# A nanobody against LptC: interface notes, round by round

The target was LptC, a protein of the LPS export ABC transporter, from the Bacteroidota/Chlorobiota group. LptC helps move lipopolysaccharide from the inner membrane towards the outer membrane. The sequence used may be one domain of the full protein.

Target sequence: MEDQKMRPARYLSLFMVTALLFAGTACNKFVVKNVDYSHKIESVLTPDETGSVTDVRHGISFNINPFLKQEFGEDSSHTVDEVRLIRDSKGYYFITANDFKHVYVMEPEKSELKLENRIKVSDSGLNAPAFNMRDTMVQLIQSDSNTVVTLSAKGKIKQEEQS

The binder was a nanobody (VHH) of 117 residues, numbered sequentially along the chain rather than by an antibody scheme.

Starting binder sequence: QVQLQESGGGLVEAGGSLRLSCLGSGLFSSVHLVGWFRQAPGKEREFVASISSRTGRTNYADSVKGRFTISRDNAKNTVYLQMSSLKPEDTAVYYCAGYQLWRPAVWGQGTQVTVSS

In silico complex, binder last:
Amino acid sequence: MEDQKMRPARYLSLFMVTALLFAGTACNKFVVKNVDYSHKIESVLTPDETGSVTDVRHGISFNINPFLKQEFGEDSSHTVDEVRLIRDSKGYYFITANDFKHVYVMEPEKSELKLENRIKVSDSGLNAPAFNMRDTMVQLIQSDSNTVVTLSAKGKIKQEEQS
Amino acid sequence: QVQLQESGGGLVEAGGSLRLSCLGSGLFSSVHLVGWFRQAPGKEREFVASISSRTGRTNYADSVKGRFTISRDNAKNTVYLQMSSLKPEDTAVYYCAGYQLWRPAVWGQGTQVTVSS
């Protein structure tokens, strides 16, 4: 049993938290819509045999084959075992995979996902890339490098120190 | 356009059963995967189960495996979540989601499930 003998100041704190919950919930529809599961959590996804990729947690589905064609050419039989995806705080989806030279940014739309940007991040192809979220910014990390590339939906953010 | 409507929620005693329905309308044939999610007060929405319309393959969260069964009736454009051996921690609003290629998931409005001890 957690002792809950509370001093008067703790009652005010609990009352403020309760009042916040009581006043902070506007309508149940706000909770039903797009819960932001993507914040700070990367998805690692496996395409199916048709190239379809579904991220149930982030609430999207797409096909990787158009991106494969852009990366490796129309006639390439190149495949990927993993697709890396993260959603930033504004709802943009960042997508890449091993050997890609670009990160693909999908625009959040009410009825469709649109390619917003194609950000060049490698001249020779990414090596085991992964995404991280730091505050409101997306970071691209390669597993065998200390290099960190900071991204927004508009492109690379310059002046980022490699630490 | 796809619209989803959940039904079948209610109050049930622990150990009981409920069947939720997710009725699709519009271009529901373009939905290639349907998922069930739930959200308890003050918690994040969590995955419960999914079913592929193309292959019939199912996936379940560990917390519901062996107790919940997802199924689809293509003739009725309906996906079911059969819930058995219900526990108080299953209390939540349950949502279905439909996935179409190149589109954000479509969500229903939710149905309340309350499991009393």

Binding effects were judged in silico, from a model's view of the interface, and the structures were modelled too; nothing here was measured.

In the starting model, the binder sat across target strands around S52–N63 and M106–L113. The site mixed greasy and polar surface. F62, P66, F67 and M106 surrounded the binder's W102, while D48, E49 and E112 supplied negative charge. CDR3 did most of the work: Y99 lay against T54, V56 and G59, L101 against S61 and F62, and A105 against G59. From CDR1, H32 reached S61, and from CDR2, R54 formed a salt bridge with D48 and E49.

Each round tested one or two swaps on the reference, the best design so far.

## 1. Y99P

The first variant assessed carried Y99P in CDR3, and its binding to the target was predicted to be much weaker than that of the reference. The reference stayed as it was. Y99 had rested on the target's T54, V56 and G59, and its side chain had hydrogen-bonded to the backbone of V56. The model could not place the variant reliably, so its new contacts are unknown. Proline has neither an aromatic ring nor a hydroxyl, and losing both probably contributed.

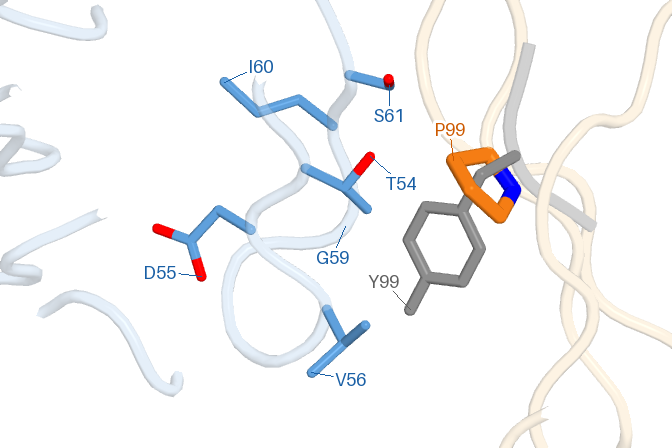
Close-up of Y99P laid onto the earlier design's pose, with the old side chain in gray, the new one in orange and target residues including T54, V56 and G59 in blue. In every panel, a dashed line is a polar contact in that particular model; the description keeps to bonds found in a majority of the models.

## 2. Y99R and P104R

The binder was changed by Y99R and P104R, both in CDR3. The expected consequence for binding was severe impairment, and neither swap was kept. Y99 had made the contacts described above, and P104 had rested on the target's E112. No trustworthy placement emerged for either arginine. A charged, flexible side chain is a poor stand-in for an aromatic ring against V56, which may explain part of the loss. An arginine near E112 might have looked attractive on charge alone, but this pair cannot show what P104R did by itself.

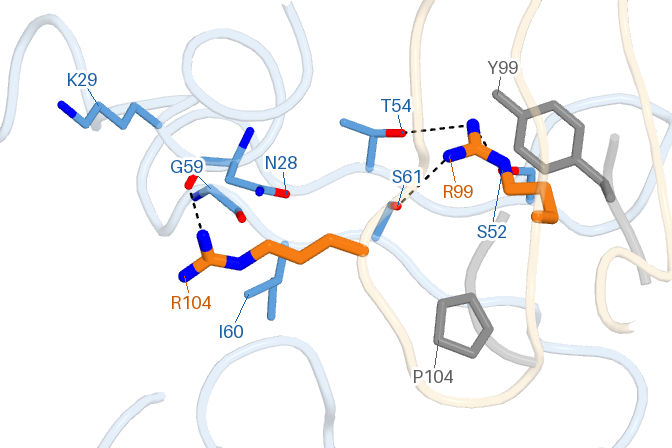
Close-up of Y99R and P104R, with target residues including T54, G59, I60 and S61.

## 3. Y99T

Variant Y99T, scored against the target: a large predicted loss in affinity. The reference was unchanged. Threonine kept a hydroxyl at position 99 but gave up the ring that had covered T54, V56 and G59. Its pose was too uncertain to say whether any hydrogen bond survived. The likely reason is size: threonine is too small to cover the same patch of target.

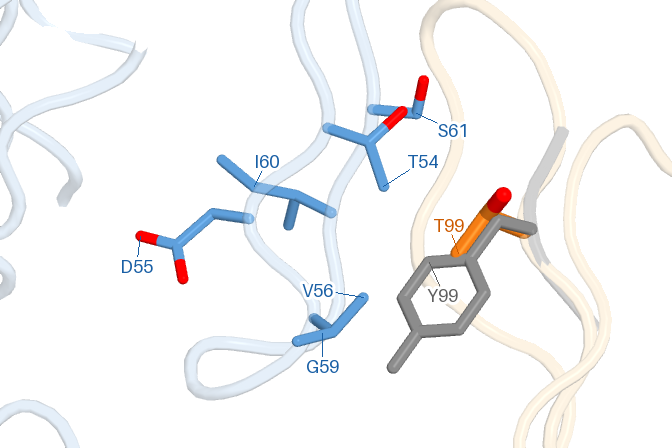
Close-up of Y99T laid onto the earlier design's pose, with target residues including T54, V56 and G59.

## 4. L101N and R103N

This round assessed the L101N, R103N variant, whose binding was modelled as far weaker than the reference's. Both CDR3 positions went back to leucine and arginine. L101 had sat against the target's S61 and F62, while the side chain of R103 had hydrogen-bonded to the backbone of S111. The variant had no dependable pose. Asparagine is polar, so it probably suited the neighbourhood of F62 less well than leucine did. The shorter, uncharged residue at 103 may also have hurt, and the two effects cannot be separated.

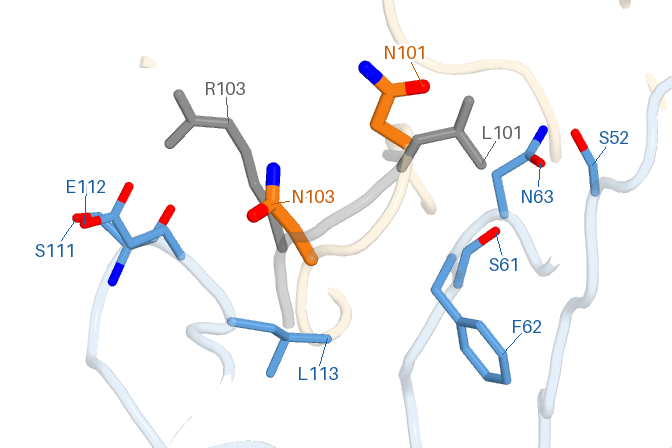
Close-up of L101N and R103N laid onto the earlier design's pose, with target residues including S61, F62, S111 and E112.

## 5. A105I

The binder was changed by A105I, near the end of CDR3. What followed, by prediction, was a large impairment of binding, so alanine stayed. A105 had lain against the target's G59, and the two residues had paired through backbone hydrogen bonding. The model gave no reliable placement for isoleucine. Bulk is the probable problem: a branched side chain needs more room than alanine where the two backbones run close together.

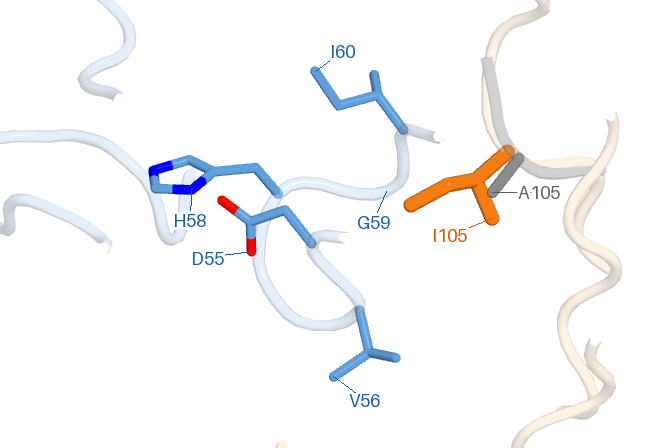
Close-up of A105I laid onto the earlier design's pose, with target residues including V56, H58, G59 and I60.

## 6. L101Y

Variant L101Y, scored against the target: a large loss in affinity, as computed. The reference kept L101, which had contacted S61 and F62. Tyrosine offered an aromatic ring, but its position in the complex could not be modelled with confidence. It is larger than leucine and carries a polar hydroxyl, so either poor fit or polarity beside F62 may have been to blame.

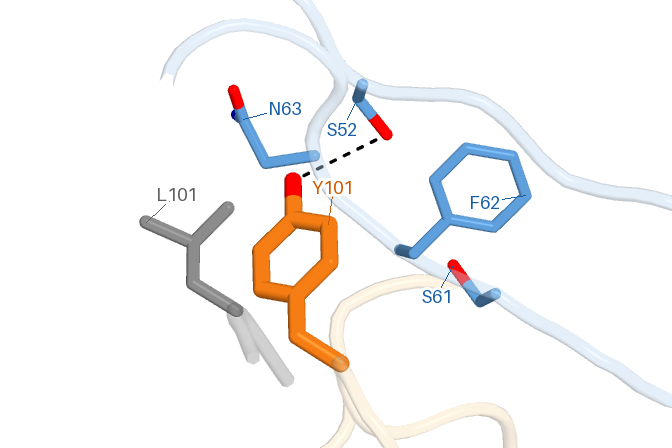
Close-up of L101Y, with target residues S52, S61, F62 and N63.

## 7. R54T and Y99F

It was the R54T, Y99F variant that was assessed here, and its binding was predicted to be stronger than that of the reference. Both swaps were carried forward. In CDR2, R54 gave up its salt bridge with the target's D48 and E49, and the new threonine rested on the target's T50 instead. In CDR3, F99 kept the contacts with T54, V56 and G59 and added S61, but lost the hydrogen bond to V56. The pose moved, and R103 now also touched E112.

Phenylalanine keeps the ring without a hydroxyl to satisfy, which may suit this patch. Because the swaps came together, the gain cannot be assigned to either one.

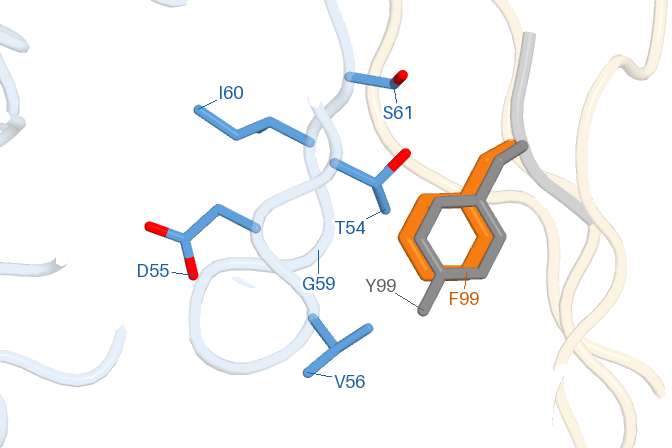
Close-up of Y99F, with target residues including T54, V56, G59 and S61.

## 8. V34I and T54R

The binder was changed by V34I in CDR1 and T54R in CDR2, the latter restoring the original arginine. The modelled result was impaired binding, and the reference kept V34 and T54. Position 34 had no steady target contact before or after. At position 54, both threonine and arginine lay against the target's T50, and the earlier salt bridge with D48 and E49 did not reappear. The pose shifted, but the listed contacts do not explain the loss.

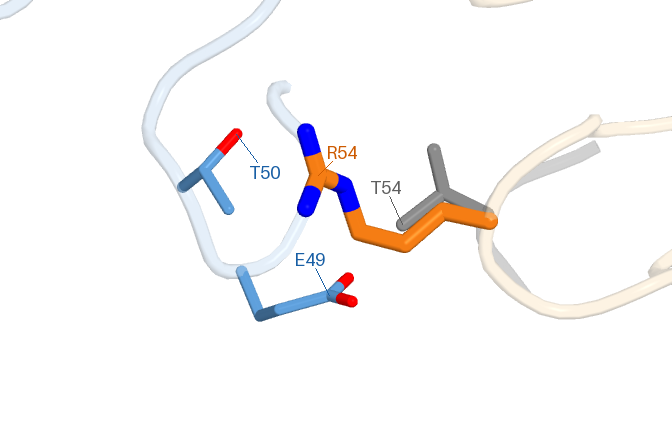
Close-up of T54R, with the old binder laid onto the new pose and target residues E49 and T50.

## 9. L101I

Variant L101I, scored against the target: no clear change in predicted affinity. Leucine stayed in the reference. There, L101 had touched S61, F62 and N63, whereas isoleucine kept only F62. The pose shifted, and F99 lost its contact with S61. Isoleucine is similar to leucine in size and greasiness, which may be why the fewer contacts carried no visible penalty.

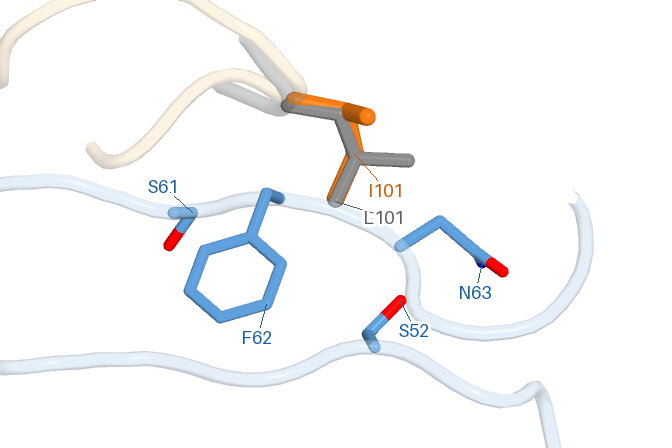
Close-up of L101I, with target residues S52, S61, F62 and N63.

## 10. S52Y and F99Y

The variant assessed next carried S52Y in CDR2 and F99Y in CDR3, and its binding was expected to be weaker than the reference's. Neither swap was kept. The binder's residue 52 had no steady target contact as serine or as tyrosine. At position 99, tyrosine regained the hydrogen bond to the backbone of V56 but lost F99's contact with S61.

The hydroxyl evidently did not make up for whatever else changed, perhaps because it added polarity to a largely greasy contact. S52Y may still have contributed to the loss.

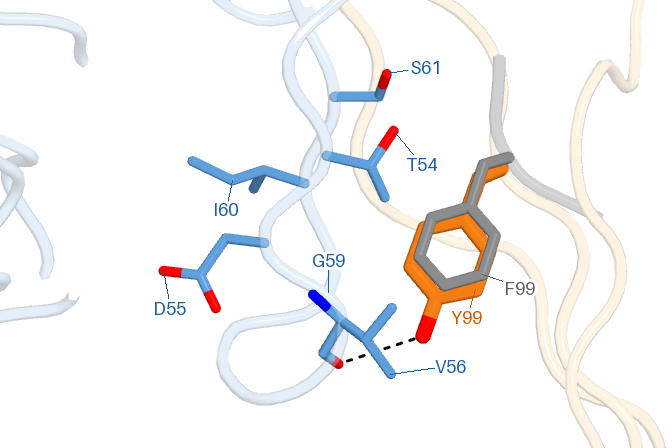
Close-up of F99Y, with target residues including T54, V56, G59 and S61.

## 11. L33V and R103I

The binder was changed by L33V in CDR1 and R103I in CDR3. The predicted effect was impairment, and the reference kept both original residues. Position 33 made only slight contact with the target's T54 in either form. At position 103, isoleucine still lay against E112, but the side-chain hydrogen bond to the backbone of S111 was gone. Isoleucine can neither make that bond nor answer the charge of E112, a plausible cause, though L33V was not tested alone.

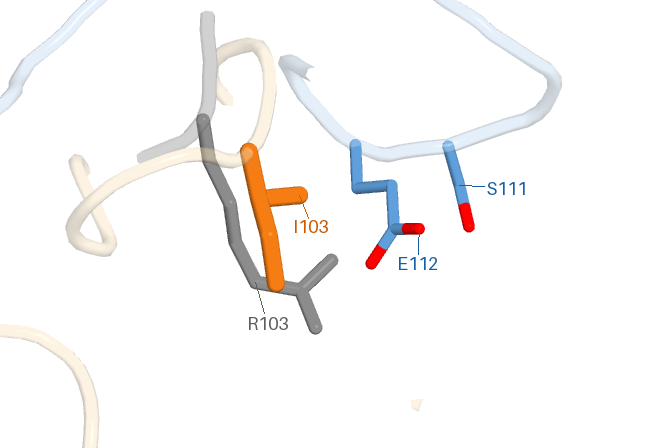
Close-up of R103I, with target residues S111 and E112.

## 12. H32D

Variant H32D, scored against the target: a large loss in affinity, by the model's estimate. The reference kept H32, which had both touched and hydrogen-bonded to S61 from CDR1. No credible pose was found for aspartate. It is smaller than histidine and negatively charged, so it may have failed to replace the S61 contact, but that alone hardly accounts for so large a drop.

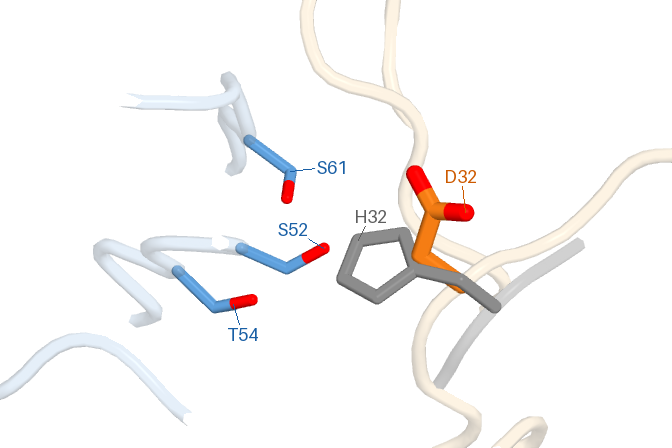
Close-up of H32D laid onto the earlier design's pose, with target residues S52, T54 and S61.

## 13. P104H

The P104H variant was assessed here, and its binding to the target was predicted to be stronger than the reference's. Histidine was carried forward. In the reference, P104 had only rested on S111. H104 contacted I60 and P108, and its side chain hydrogen-bonded to Y93 and to the backbone of K110. Its own backbone also paired with that of S111. The pose shifted, and R103 gained a hydrogen bond to S111.

The likely advantage is that histidine combines a flat ring with polar nitrogens, so it can meet greasy and polar neighbours at once.

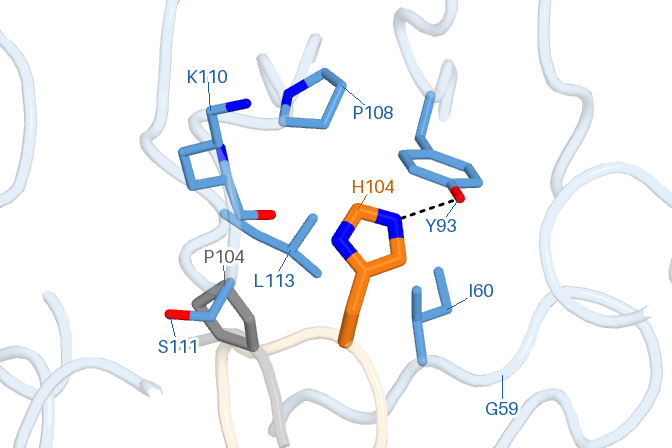
Close-up of P104H, with target residues including I60, Y93, P108, K110 and S111.

## 14. R103Y

The binder was changed by R103Y, next to the new histidine. No net effect on binding was predicted, and arginine stayed. In the updated reference, R103 paired with S61 through the backbone, hydrogen-bonded to S111 and formed a salt bridge with E112. Tyrosine kept the backbone pairing and still lay against S111 and E112, but lost the other two interactions. L101 gained a contact with the target's S52. Tyrosine's broad ring may have offset the lost charge pairing.

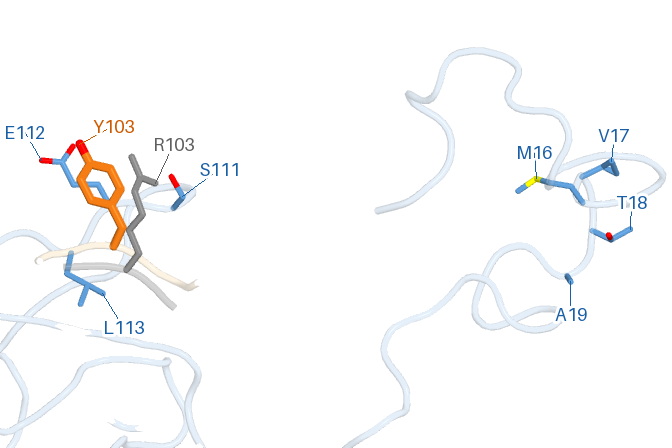
Close-up of R103Y, with target residues including S111, E112 and L113.

## 15. L27M

Variant L27M, scored against the target: no clear change in computed affinity. The reference kept leucine. Position 27, in CDR1, had no steady contact with the target in either form, although the pose moved somewhat. The swap exchanged one flexible, greasy side chain for another away from the main contacts, so a neutral result is unsurprising.

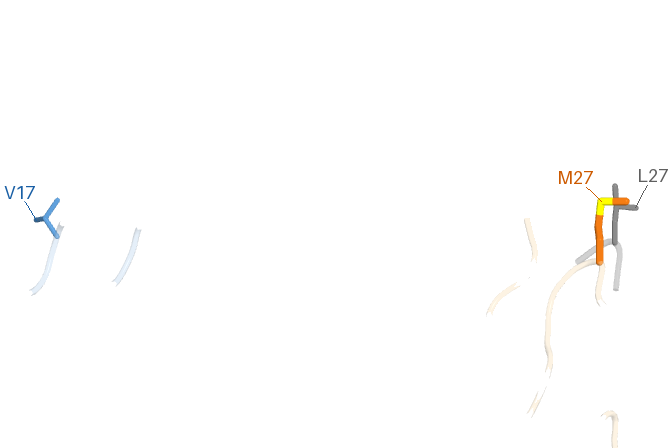
Close-up of L27M, with target residue V17.

## 16. V31I and H104P

This variant combined V31I in CDR1 with H104P, which returned proline to CDR3. Its binding was modelled as far weaker than the reference's, and both swaps were dropped. Position 31 made no steady contact before or after. P104 touched only S111, so the contacts with I60 and P108 and the hydrogen bonds to Y93, K110 and S111 all disappeared. R103 now bonded to the backbone of S111 instead of its side chain.

Proline's side chain cannot form hydrogen bonds, which fits the loss, but V31I may have added to it.

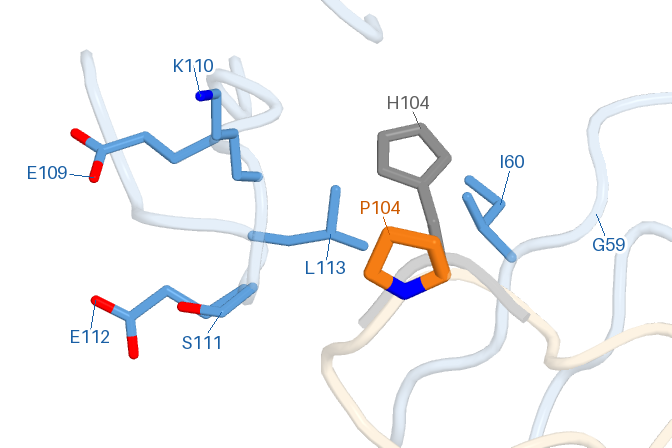
Close-up of H104P, with target residues including I60, K110, S111 and E112.

## 17. R103K and H104L

The binder was changed by R103K and H104L, neighbours in CDR3. The model expected no net effect on binding, and the reference kept arginine and histidine. K103 retained the salt bridge with E112 but lost its bonds to S61 and S111. L104 still lay against P108 and kept the backbone pairing with S111, yet gave up the hydrogen bonds to Y93 and K110. Retained charge at 103 and greasy contact at 104 may have been enough to hold the prediction level.

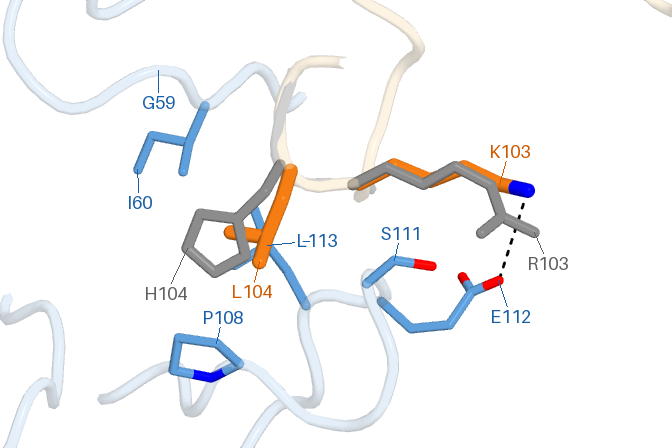
Close-up of R103K and H104L, with the old binder laid onto the new pose and target residues including P108, S111 and E112.

## 18. T55Y and L101P

Variant T55Y, L101P, scored against the target: a large predicted loss in affinity. The reference kept both original residues. T55, in CDR2, had rested on the target's E49, and L101 on S61, F62 and N63. Neither replacement could be placed reliably. Proline offers less greasy reach than leucine, which may have weakened the contact around F62, but the tyrosine at 55 could equally have been at fault.

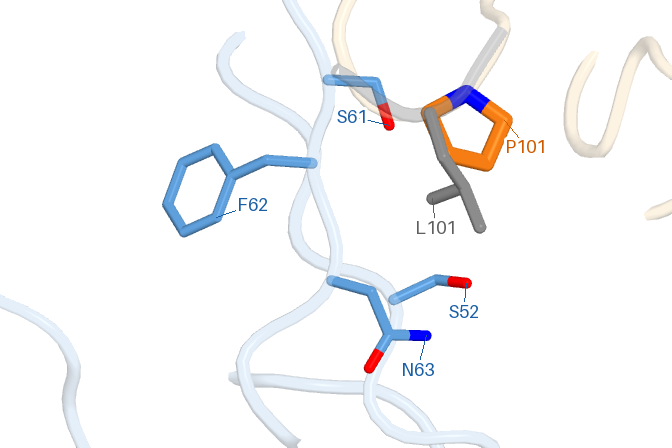
Close-up of L101P, with target residues S52, S61, F62 and N63.

## The best design

The best design carried R54T, Y99F and P104H, and its predicted binding was far stronger than the starting binder's. The model was only moderately confident in the interface.

Final binder sequence: QVQLQESGGGLVEAGGSLRLSCLGSGLFSSVHLVGWFRQAPGKEREFVASISSTTGRTNYADSVKGRFTISRDNAKNTVYLQMSSLKPEDTAVYYCAGFQLWRHAVWGQGTQVTVSS

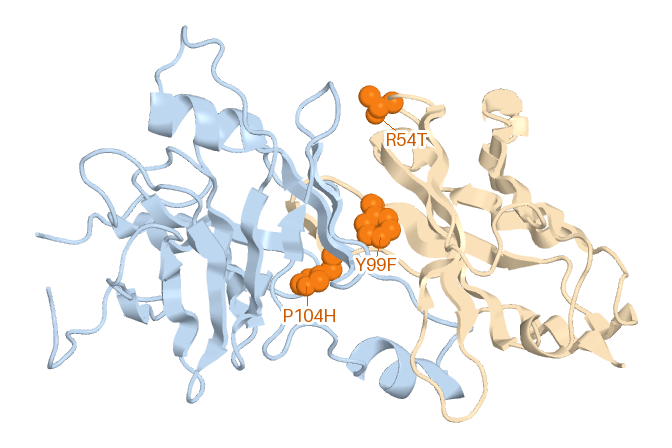
The whole final complex, with the target in pale blue, the binder in pale orange and the side chains that differ from the start as orange spheres.

## What this target wants from a binder

The predictions favor a CDR3 that lies along the target's strands and matches each patch with the right side chain. Position 99 needs an aromatic residue over T54, V56 and G59. Phenylalanine appeared in the best design, and tyrosine did less well when it returned alongside S52Y. Proline and threonine fared badly there, as did arginine in a paired swap.

Position 101 favors a medium-sized, greasy side chain against F62. Leucine and isoleucine were level, while tyrosine was much worse. Asparagine and proline also failed, though each came with a second swap. At 105, beside G59, the advice is to stay small: isoleucine was heavily penalised.

Position 104 favors histidine, which reached I60, Y93, P108 and K110. Leucine held level when paired with R103K, so the hydrogen bonds may not be essential. Proline was weaker, and arginine failed only in company with Y99R. Position 103, near S111 and E112, was more tolerant: arginine and tyrosine were level, as was lysine in its pair, while isoleucine and asparagine appeared only in losing pairs.

In CDR1, H32 is best kept for its contact with S61, and aspartate avoided. In CDR2, threonine at 54 is the safer choice, since restoring arginine came with a loss, although V34I changed in the same round. W102 was never varied. Its many contacts with F62, N63, F67 and M106 suggest leaving it alone, but that remains untested.